Q: The target is the cyclin-dependent kinases regulatory subunit from Basidiomycota.

Target sequence: MSKEEAPNEPTYEDYVERIQYSDKYNDDEWEYRHVILPKKMLKLLPEDYFDPAEPGVLRILSVEEWRQLGITQSMGWEHYEVHAPEPHILLFRREKDFLEKYQALVEAQHKQAEASAPAHAQTNGNK

Starting antibody Fv: VH: EVQLVQSGAEVKKPGESLKISCKGSGYNFEESWLGWVRQMPGKGLEWMGIILPKMSYTRYSPSFQGQVTISADKSITTAYLQWSSLKASDTAMYYCARWSYTLYEFKMHWGQGTLVTVSS VL: DIVMTQTPLSSPVTLGQPASISCRSSQSLLHNDDVDLLYWLQQRPGQPPRLLIYEASLRYSGVPDRFSGSGAGTDFTLKISRVEAEDVGVYYCMQGFQLSYTFGGGTKVEIK

Predicted complex (target, then binder):
């Protein structure tokens, strides 16, 4: 056991395992889902994740911030809206074609890097 | 540019204490996960534990729980791995690694390694 | 903890030929029916590890396209389409499903 953990207190990992993920739903442009944190998990969050104008309500979190909470989902999801009545519920959306676009962006970046590198310095097999 | 610069090689005797460091630069240190990895001579990689500096959360792999202390000092963007009493079996290469996500990228970076030699 | 089993332990390969490395986990790494939390790393001789593939199939920035990852659930594969001299090293799979991360035992790729 970690020296920082009390024997009878829930650990951060215990709360992460209780995170609930909705099924996906969509409109013409976006996929959506919501993620439900254990309510007690909110008490563990840094104060700066909360909206200073609305006590107890989360602000929009960056990808880095909500992944740090232990929320795990594929690339391209954004926390896009605050659900003030139930602040432990985070609302996410992603463009329907994000993964196709992401793969195209990665491929273009590899091609751009290869084209601008000196030939003797290029990694083997870049194009 | 992201860098993880580890402290230099150590030659120690059994029973001595040791604290090695991993200084991060070029990224938001406190908002990235950081972990320590052991590689015994001629062996594979083993996770020792991880820390999220912003929340001061640590998690040790079971075989390392109680054997080492992982900590961080956010003010100097430095993580530490510490032994209170070294054993000859602690002779190994130790790496630090950090990771995080941005919107389009997963980021992972590794330190250069710190060789610890414990003479029996 | 999740046990990660790699095969083969050693993979001698002729230059320009493909290599295939398997990784099996003791439980599913598919999180929330959405993402497989499986990672592939390469360790060249005398160097620290580096990431090749994350989330089972996504190529890390700067990794050549001859590296590809596939699989889901408990069974994953890293493929090198045409092995080059710089690909010599040990390859590890790693699970990120639990915060108690674990590595596979490694697969040594060498030129024969």
């Amino acid at each position: 056991m970690s020296k920082e953990e009390a024997p009878n207190e829930p650990t951060y990992e215990d709360y992460v395992e209780r995170i609930q993920y909705s099924d996906k739903y969509n409109d013409d442009e976006w996929e959506y889902r919501h993620v439900i944190l254990p309510k007690k998990m909110l008490k563990l969050l840094p104060e700066d994740y909360f909206d200073p104008a609305e006590p107890g309500v989360l602000r929009i979190l960056s990808v880095e911030e909500w992944r740090q909470l232990g929320i795990t989902q594929s690339m391209g999801w954004e926390h896009y809206e605050v659900h003030a009545p139930e602040p432990h519920i985070l609302l996410f959306r992603r463009e329907k074609d994000f993964l196709e676009k992401y793969q195209a962006l990665v491929e273009a970046q590899h091609k751009q890097a290869e084209a601008s590198a000196p030939a003797h310095a290029q990694t083997n097999g870049n194009k | 540019e992201v860098q993880l610069v580890q402290s230099g090689a150590e030659v120690k005797k059994p029973g001595e204490s040791l604290k090695i460091s991993c200084k991060g630069s070029g990224y938001n240190f406190e908002e990235s996960w950081l972990g320590w990895v052991r590689q015994m001579p001629g062996k594979g990689l083993e996770w020792m534990g991880i820390i999220l500096p912003k929340m001061s959360y640590t998690r040790y792999s079971p075989s390392f729980q109680g054997q080492v202390t992982i900590s961080a000092d956010k003010s100097i963007t430095t993580a530490y791995l510490q032994w209170s009493s070294l054993k000859a079996s602690d002779t190994a290469m130790y790496y630090c690694a950090r990771w995080s996500y941005t919107l389009y990228e997963f980021k992972m970076h590794w330190g250069q390694g710190t060789l610890v030699t414990v003479s029996s | 903890d999740i046990v990660m089993t790699q095969t083969p332990l050693s993979s001698p390969v002729t230059l320009g030929q493909p290599a295939s490395i398997s990784c099996r986990s003791s439980q599913s790494l598919l999180h929330n029916d959405d993402v497989d939390l499986l990672y592939w790393l390469q360790q060249r001789p005398g160097q620290p590890p580096r990431l090749l593939i994350y989330e089972a199939s996504l190529r890390y920035s700067g990794v050549p396209d001859r590296f590809s990852g596939s699989g889901a659930g408990t069974d994953f594969t890293l493929k090198i389409s045409r092995v080059e001299a710089e690909d010599v090293g040990v390859y590890y799979c790693m699970q990120g499903f639990q915060l108690s991360y674990t590595f596979g035992g490694g697969t040594k790729v060498e030129i024969k």

A: All structures and outcomes here are computed predictions, with no experimental measurement behind them.

Q: With each chain numbered sequentially, what do heavy-chain T58I and L103R do in the first trial?

A: The design ranks better and becomes the template. Heavy-chain Leu103, in CDR-H3, lies against target Val63 and Glu78, and arginine trades that packing for a salt bridge to Glu78. Position 58, in CDR-H2, makes no lasting target contact before or after. The charge pairing looks sensible, but either mutation could account for the gain.

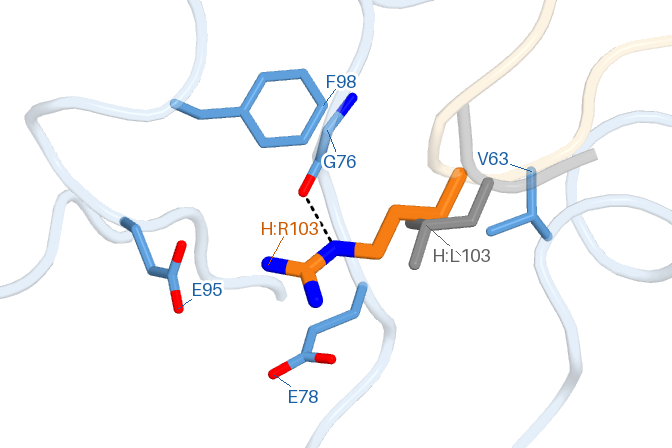
Heavy-chain L103R near target Val63 and Glu78, with the old side chain gray, the new one orange and target residues blue. These views use one predicted model apiece and draw its polar contacts as dashes; only those that persist from model to model count as bonds in the text.

Q: What about heavy-chain E31L with light-chain H31M?

A: Computed binding goes up, and both join the template. In CDR-H1, leucine keeps the contacts with target Gln68 and adds packing against Glu64 and Glu65. Removing a negative charge beside those glutamates plausibly eases repulsion. In CDR-L1, methionine still touches target Thr72 but lacks histidine's hydrogen bond to its backbone. The two contributions cannot be separated.

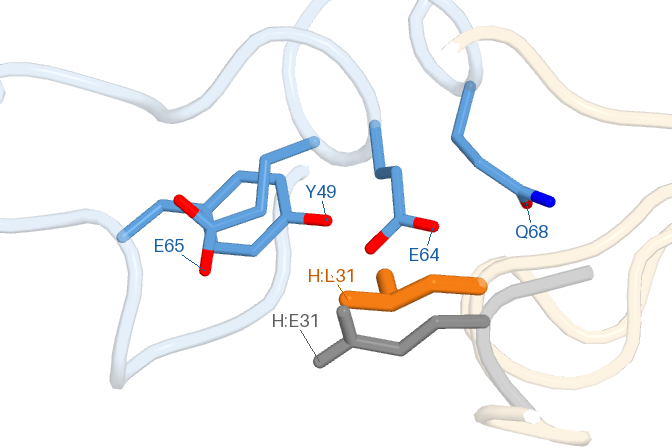
Heavy-chain E31L beside target Glu64, Glu65 and Gln68.

Q: How do heavy-chain K54F and E105W fare?

A: They rank far worse, so the template stays. Phenylalanine in CDR-H2 keeps lysine's packing against target Pro46 and Tyr49 and reaches Gln68, but forfeits the salt bridge to Asp48. Tryptophan in CDR-H3 meets target Leu105, Val106 and Gln109, where glutamate hardly engages. Added aromatic contact evidently does not guarantee a better interface.

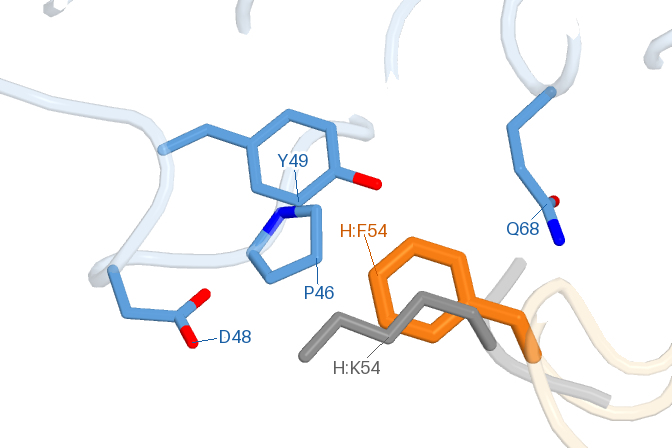
Heavy-chain K54F with target Pro46, Asp48, Tyr49 and Gln68.

Q: And heavy-chain E30F with light-chain L37Y?

A: This variant is inferior by the score and is set aside. Heavy-chain Phe30 makes a backbone hydrogen bond to target Gln68, which glutamate only grazes. Light-chain Tyr37 retains leucine's contact with target Thr72 and adds a hydrogen bond to the Gln73 backbone. These gains do not explain the decline.

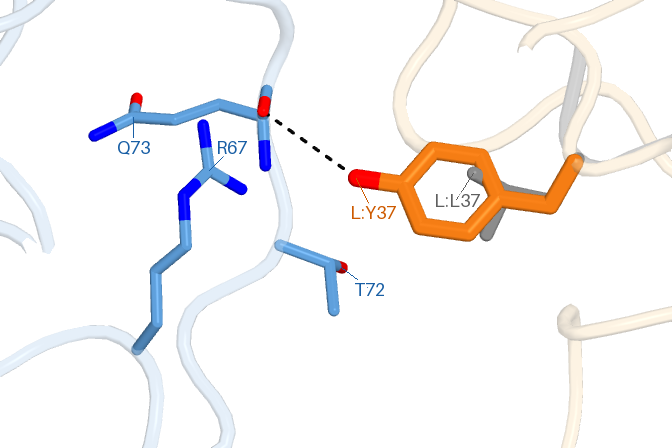
Light-chain L37Y near target Arg67, Thr72 and Gln73.

Q: What happens with heavy-chain S32T and R103N?

A: By the model, the design is less likely to bind, and neither is kept. The shorter, neutral asparagine loses the salt bridge to target Glu78 and only skims Val63 and nearby residues. Heavy-chain position 32 brushes target Gln68 either way, so the uncompensated loss in CDR-H3 seems the likelier cause.

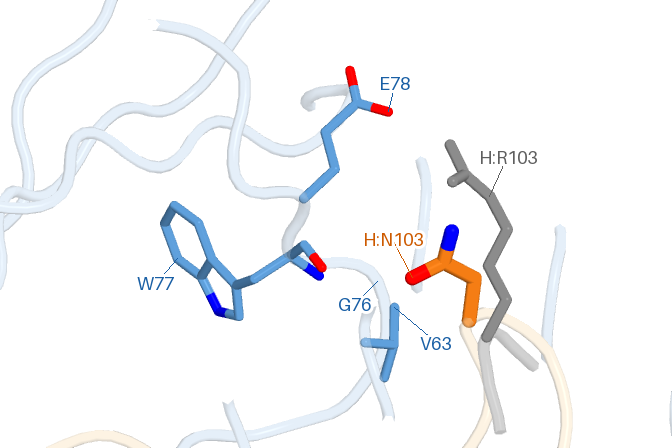
Heavy-chain R103N among target Val63, Gly76, Trp77 and Glu78.

Q: How about heavy-chain Y57F and E105D?

A: The ranking is about the same, and the template stands. Phenylalanine in CDR-H2 still rests on target Tyr12 but lacks the hydroxyl that bonds to Glu13, suggesting that this bond is dispensable. Heavy-chain Asp105, like the glutamate it replaces, has little contact with the target.

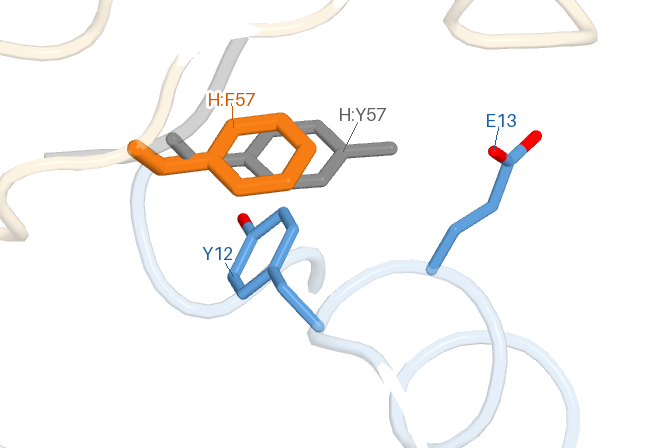
Heavy-chain Y57F beside target Tyr12 and Glu13.

Q: What comes of heavy-chain T102I with light-chain L99I?

A: Computed binding goes down, so both are dropped. Heavy-chain position 102 stays in marginal contact with target Val63, Glu64 and Met75. In CDR-L3, isoleucine keeps leucine's packing against target Glu13 and adds Tyr12. The contacts offer no clear reason for the result.

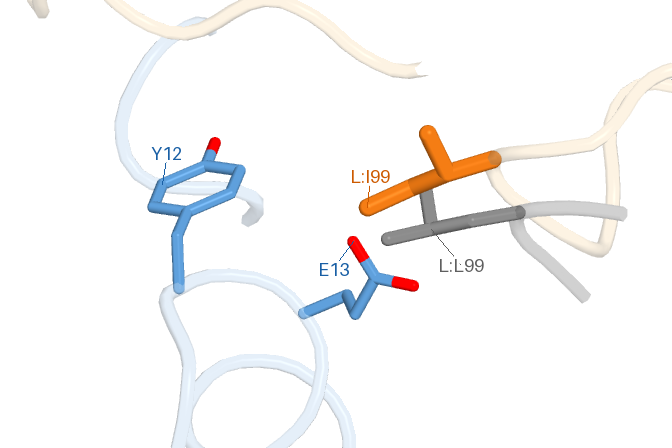
Light-chain L99I next to target Tyr12 and Glu13.

Q: What if heavy-chain S32T and E105D are combined?

A: They rank about level with the template, which is retained. Before and after, position 32 only grazes target Gln68, and position 105 does likewise with target Met75 and Gln109. Tolerance of S32T here supports the inference that R103N causes the earlier decline.

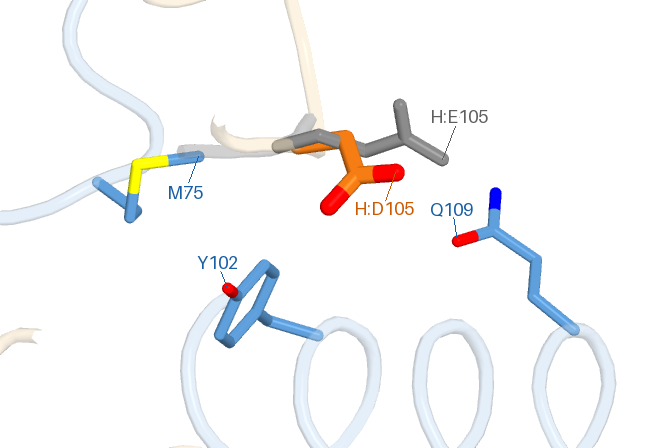
Heavy-chain E105D near target Met75, Tyr102 and Gln109.

Q: Where does heavy-chain L31T with light-chain V35I land?

A: It ranks worse and is not carried forward. Threonine hydrogen-bonds to target Glu64 and keeps the backbone bond to Gln68, but gives up leucine's packing along Glu64, Glu65 and Gln68. Light-chain Ile35 touches target Gln73 and Ser74 just as valine does. The lost packing may matter more than the new polar bond, though neither mutation is tested alone.

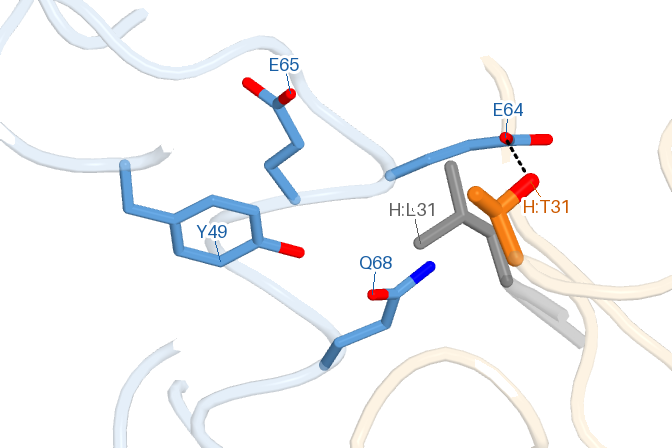
Heavy-chain L31T with target Glu64, Glu65 and Gln68.

Q: What do heavy-chain R59S and Y104R do?

A: Computed binding holds roughly steady, leaving the template unchanged. Serine in CDR-H2 replaces the salt bridge and packing at target Glu13 with a hydrogen bond. In CDR-H3, tyrosine's contact with target Phe98 gives way to arginine's packing and backbone hydrogen bond with target Tyr102. Both swaps may be tolerated, or their effects may cancel.

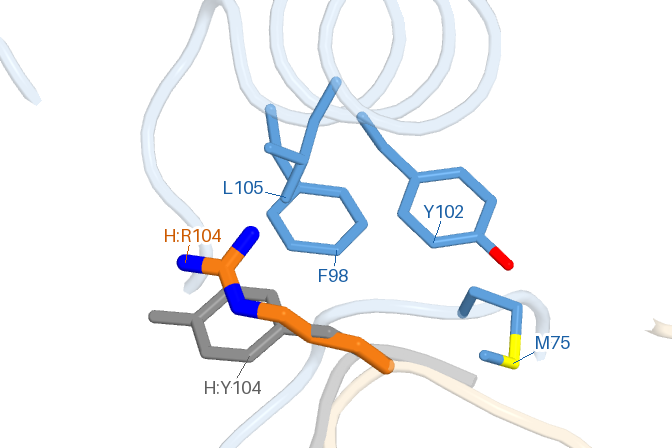
Heavy-chain Y104R near target Phe98, Tyr102 and Leu105.

Q: And the trial with heavy-chain L31P and L52F?

A: The model finds it far less likely to bind, and it is discarded. Proline loses leucine's packing on the target helix and the backbone bond to Gln68. Heavy-chain position 52 contacts target Gln68 as either residue. The antibody also shifts, bringing heavy-chain Trp33 against target Gln68 and heavy-chain Ser100 against target Glu64. Proline's rigidity, phenylalanine's bulk or both could be responsible.

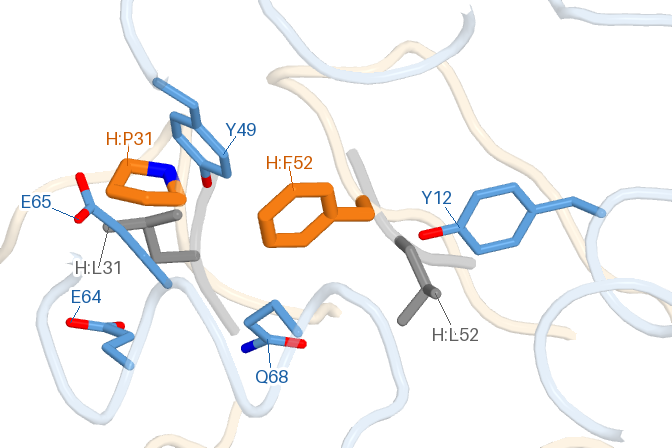
Heavy-chain L31P and L52F with target Tyr12, Tyr49, Glu64, Glu65 and Gln68.

Q: How do heavy-chain W33S and R103L compare with the template?

A: The pair is superior by the score and becomes the new template. Restored leucine gives up the salt bridge to target Glu78 and nestles against Val63 and Gly76. In CDR-H1, position 33 scarcely reaches target Gln68 with either side chain, while heavy-chain Leu31 loses its backbone bond to that residue. Removing a bulky tryptophan may let the loops settle differently. The Glu78 bridge appears unnecessary, so the first trial's gain need not come from arginine.

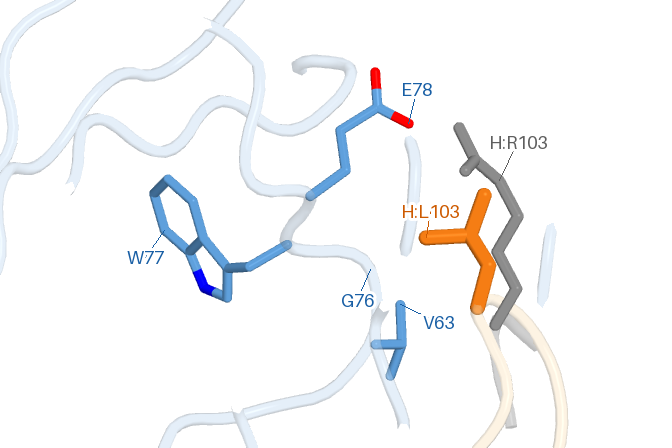
Heavy-chain R103L among target Val63, Gly76, Trp77 and Glu78.

Q: What follows from heavy-chain L52F and Y101T?

A: The design ranks worse, and the template is kept. Position 52 moves from target Tyr12 to Gln68, while the smaller threonine in CDR-H3 retains contact with target Arg67 and Met75. Heavy-chain Lys54 and Met55 gain contacts, but light-chain Asn32 and Asp34 lose hydrogen bonds to the backbone of target Thr72 and Ser74, respectively. A looser hold on that loop may explain the drop.

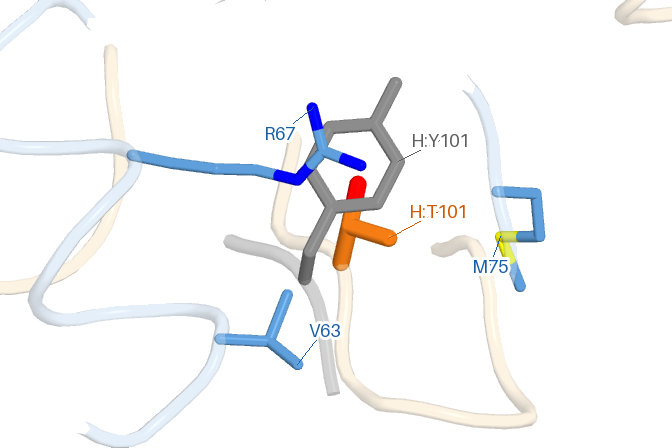
Heavy-chain Y101T near target Val63, Arg67 and Met75.

Q: What about heavy-chain L31H and K54V?

A: By the model, binding is about equally likely, so neither is adopted. Histidine lies against target Glu64 and Glu65 as leucine does. Valine keeps contact with target Pro46 but loses Tyr49 and the Asp48 salt bridge. Losing that bridge alone therefore seems unlikely to explain the steep fall with K54F and E105W.

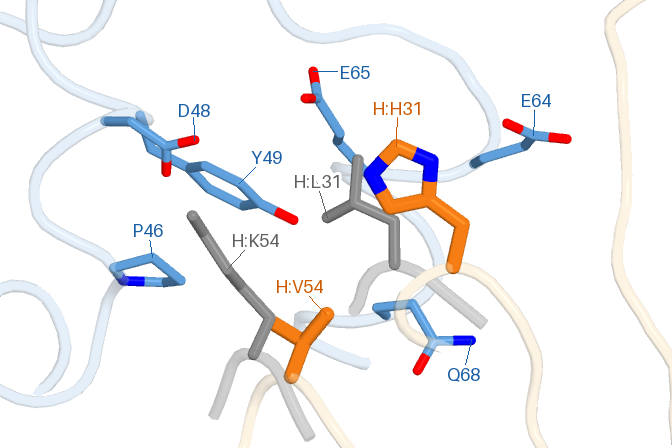
Heavy-chain L31H and K54V with target Pro46, Asp48, Tyr49, Glu64 and Glu65.

Q: Which design is best overall?

A: The template from the twelfth trial, which ranks far better than the start and has a confidently predicted interface. It carries heavy-chain E31L, W33S and T58I and light-chain H31M, with heavy-chain position 103 back at leucine.

Final sequence: VH: EVQLVQSGAEVKKPGESLKISCKGSGYNFELSSLGWVRQMPGKGLEWMGIILPKMSYIRYSPSFQGQVTISADKSITTAYLQWSSLKASDTAMYYCARWSYTLYEFKMHWGQGTLVTVSS VL: DIVMTQTPLSSPVTLGQPASISCRSSQSLLMNDDVDLLYWLQQRPGQPPRLLIYEASLRYSGVPDRFSGSGAGTDFTLKISRVEAEDVGVYYCMQGFQLSYTFGGGTKVEIK

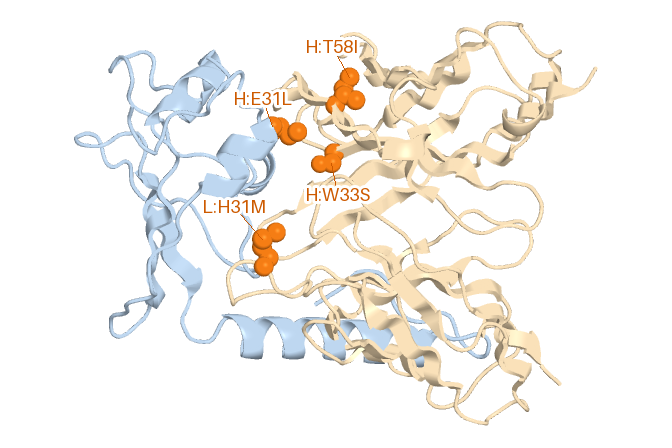
The whole final complex, with the target pale blue, the binder pale orange and side chains that differ from the start as orange spheres.

Q: What does this target want from a binder?

A: The predictions favor an uncharged side chain at heavy-chain 31 that packs against target Glu64 and Glu65, such as leucine or perhaps histidine. At heavy-chain 103, leucine against target Val63 or arginine paired with Glu78 appears preferable to asparagine. The best design also has a small residue at heavy-chain 33, isoleucine at heavy-chain 58 and methionine at light-chain 31, though paired mutations leave individual credit uncertain.

Nonpolar and aromatic side chains carry much of the modelled interface. Heavy-chain Leu52, Met55 and Tyr57 gather around target Tyr12, heavy-chain Tyr101 covers target Arg67 and Met75, and heavy-chain Tyr104 meets target Phe98 and Tyr102. Polar light-chain Asn32 and Asp34 hold the target loop at Thr72 and Ser74, with the aspartate also pairing with target Arg33.

The predictions disfavor variants with glutamate, threonine or proline at heavy-chain 31, and those that introduce aromatics at heavy-chain 30, 52, 54 or 105 or light-chain 37, even when these add contacts.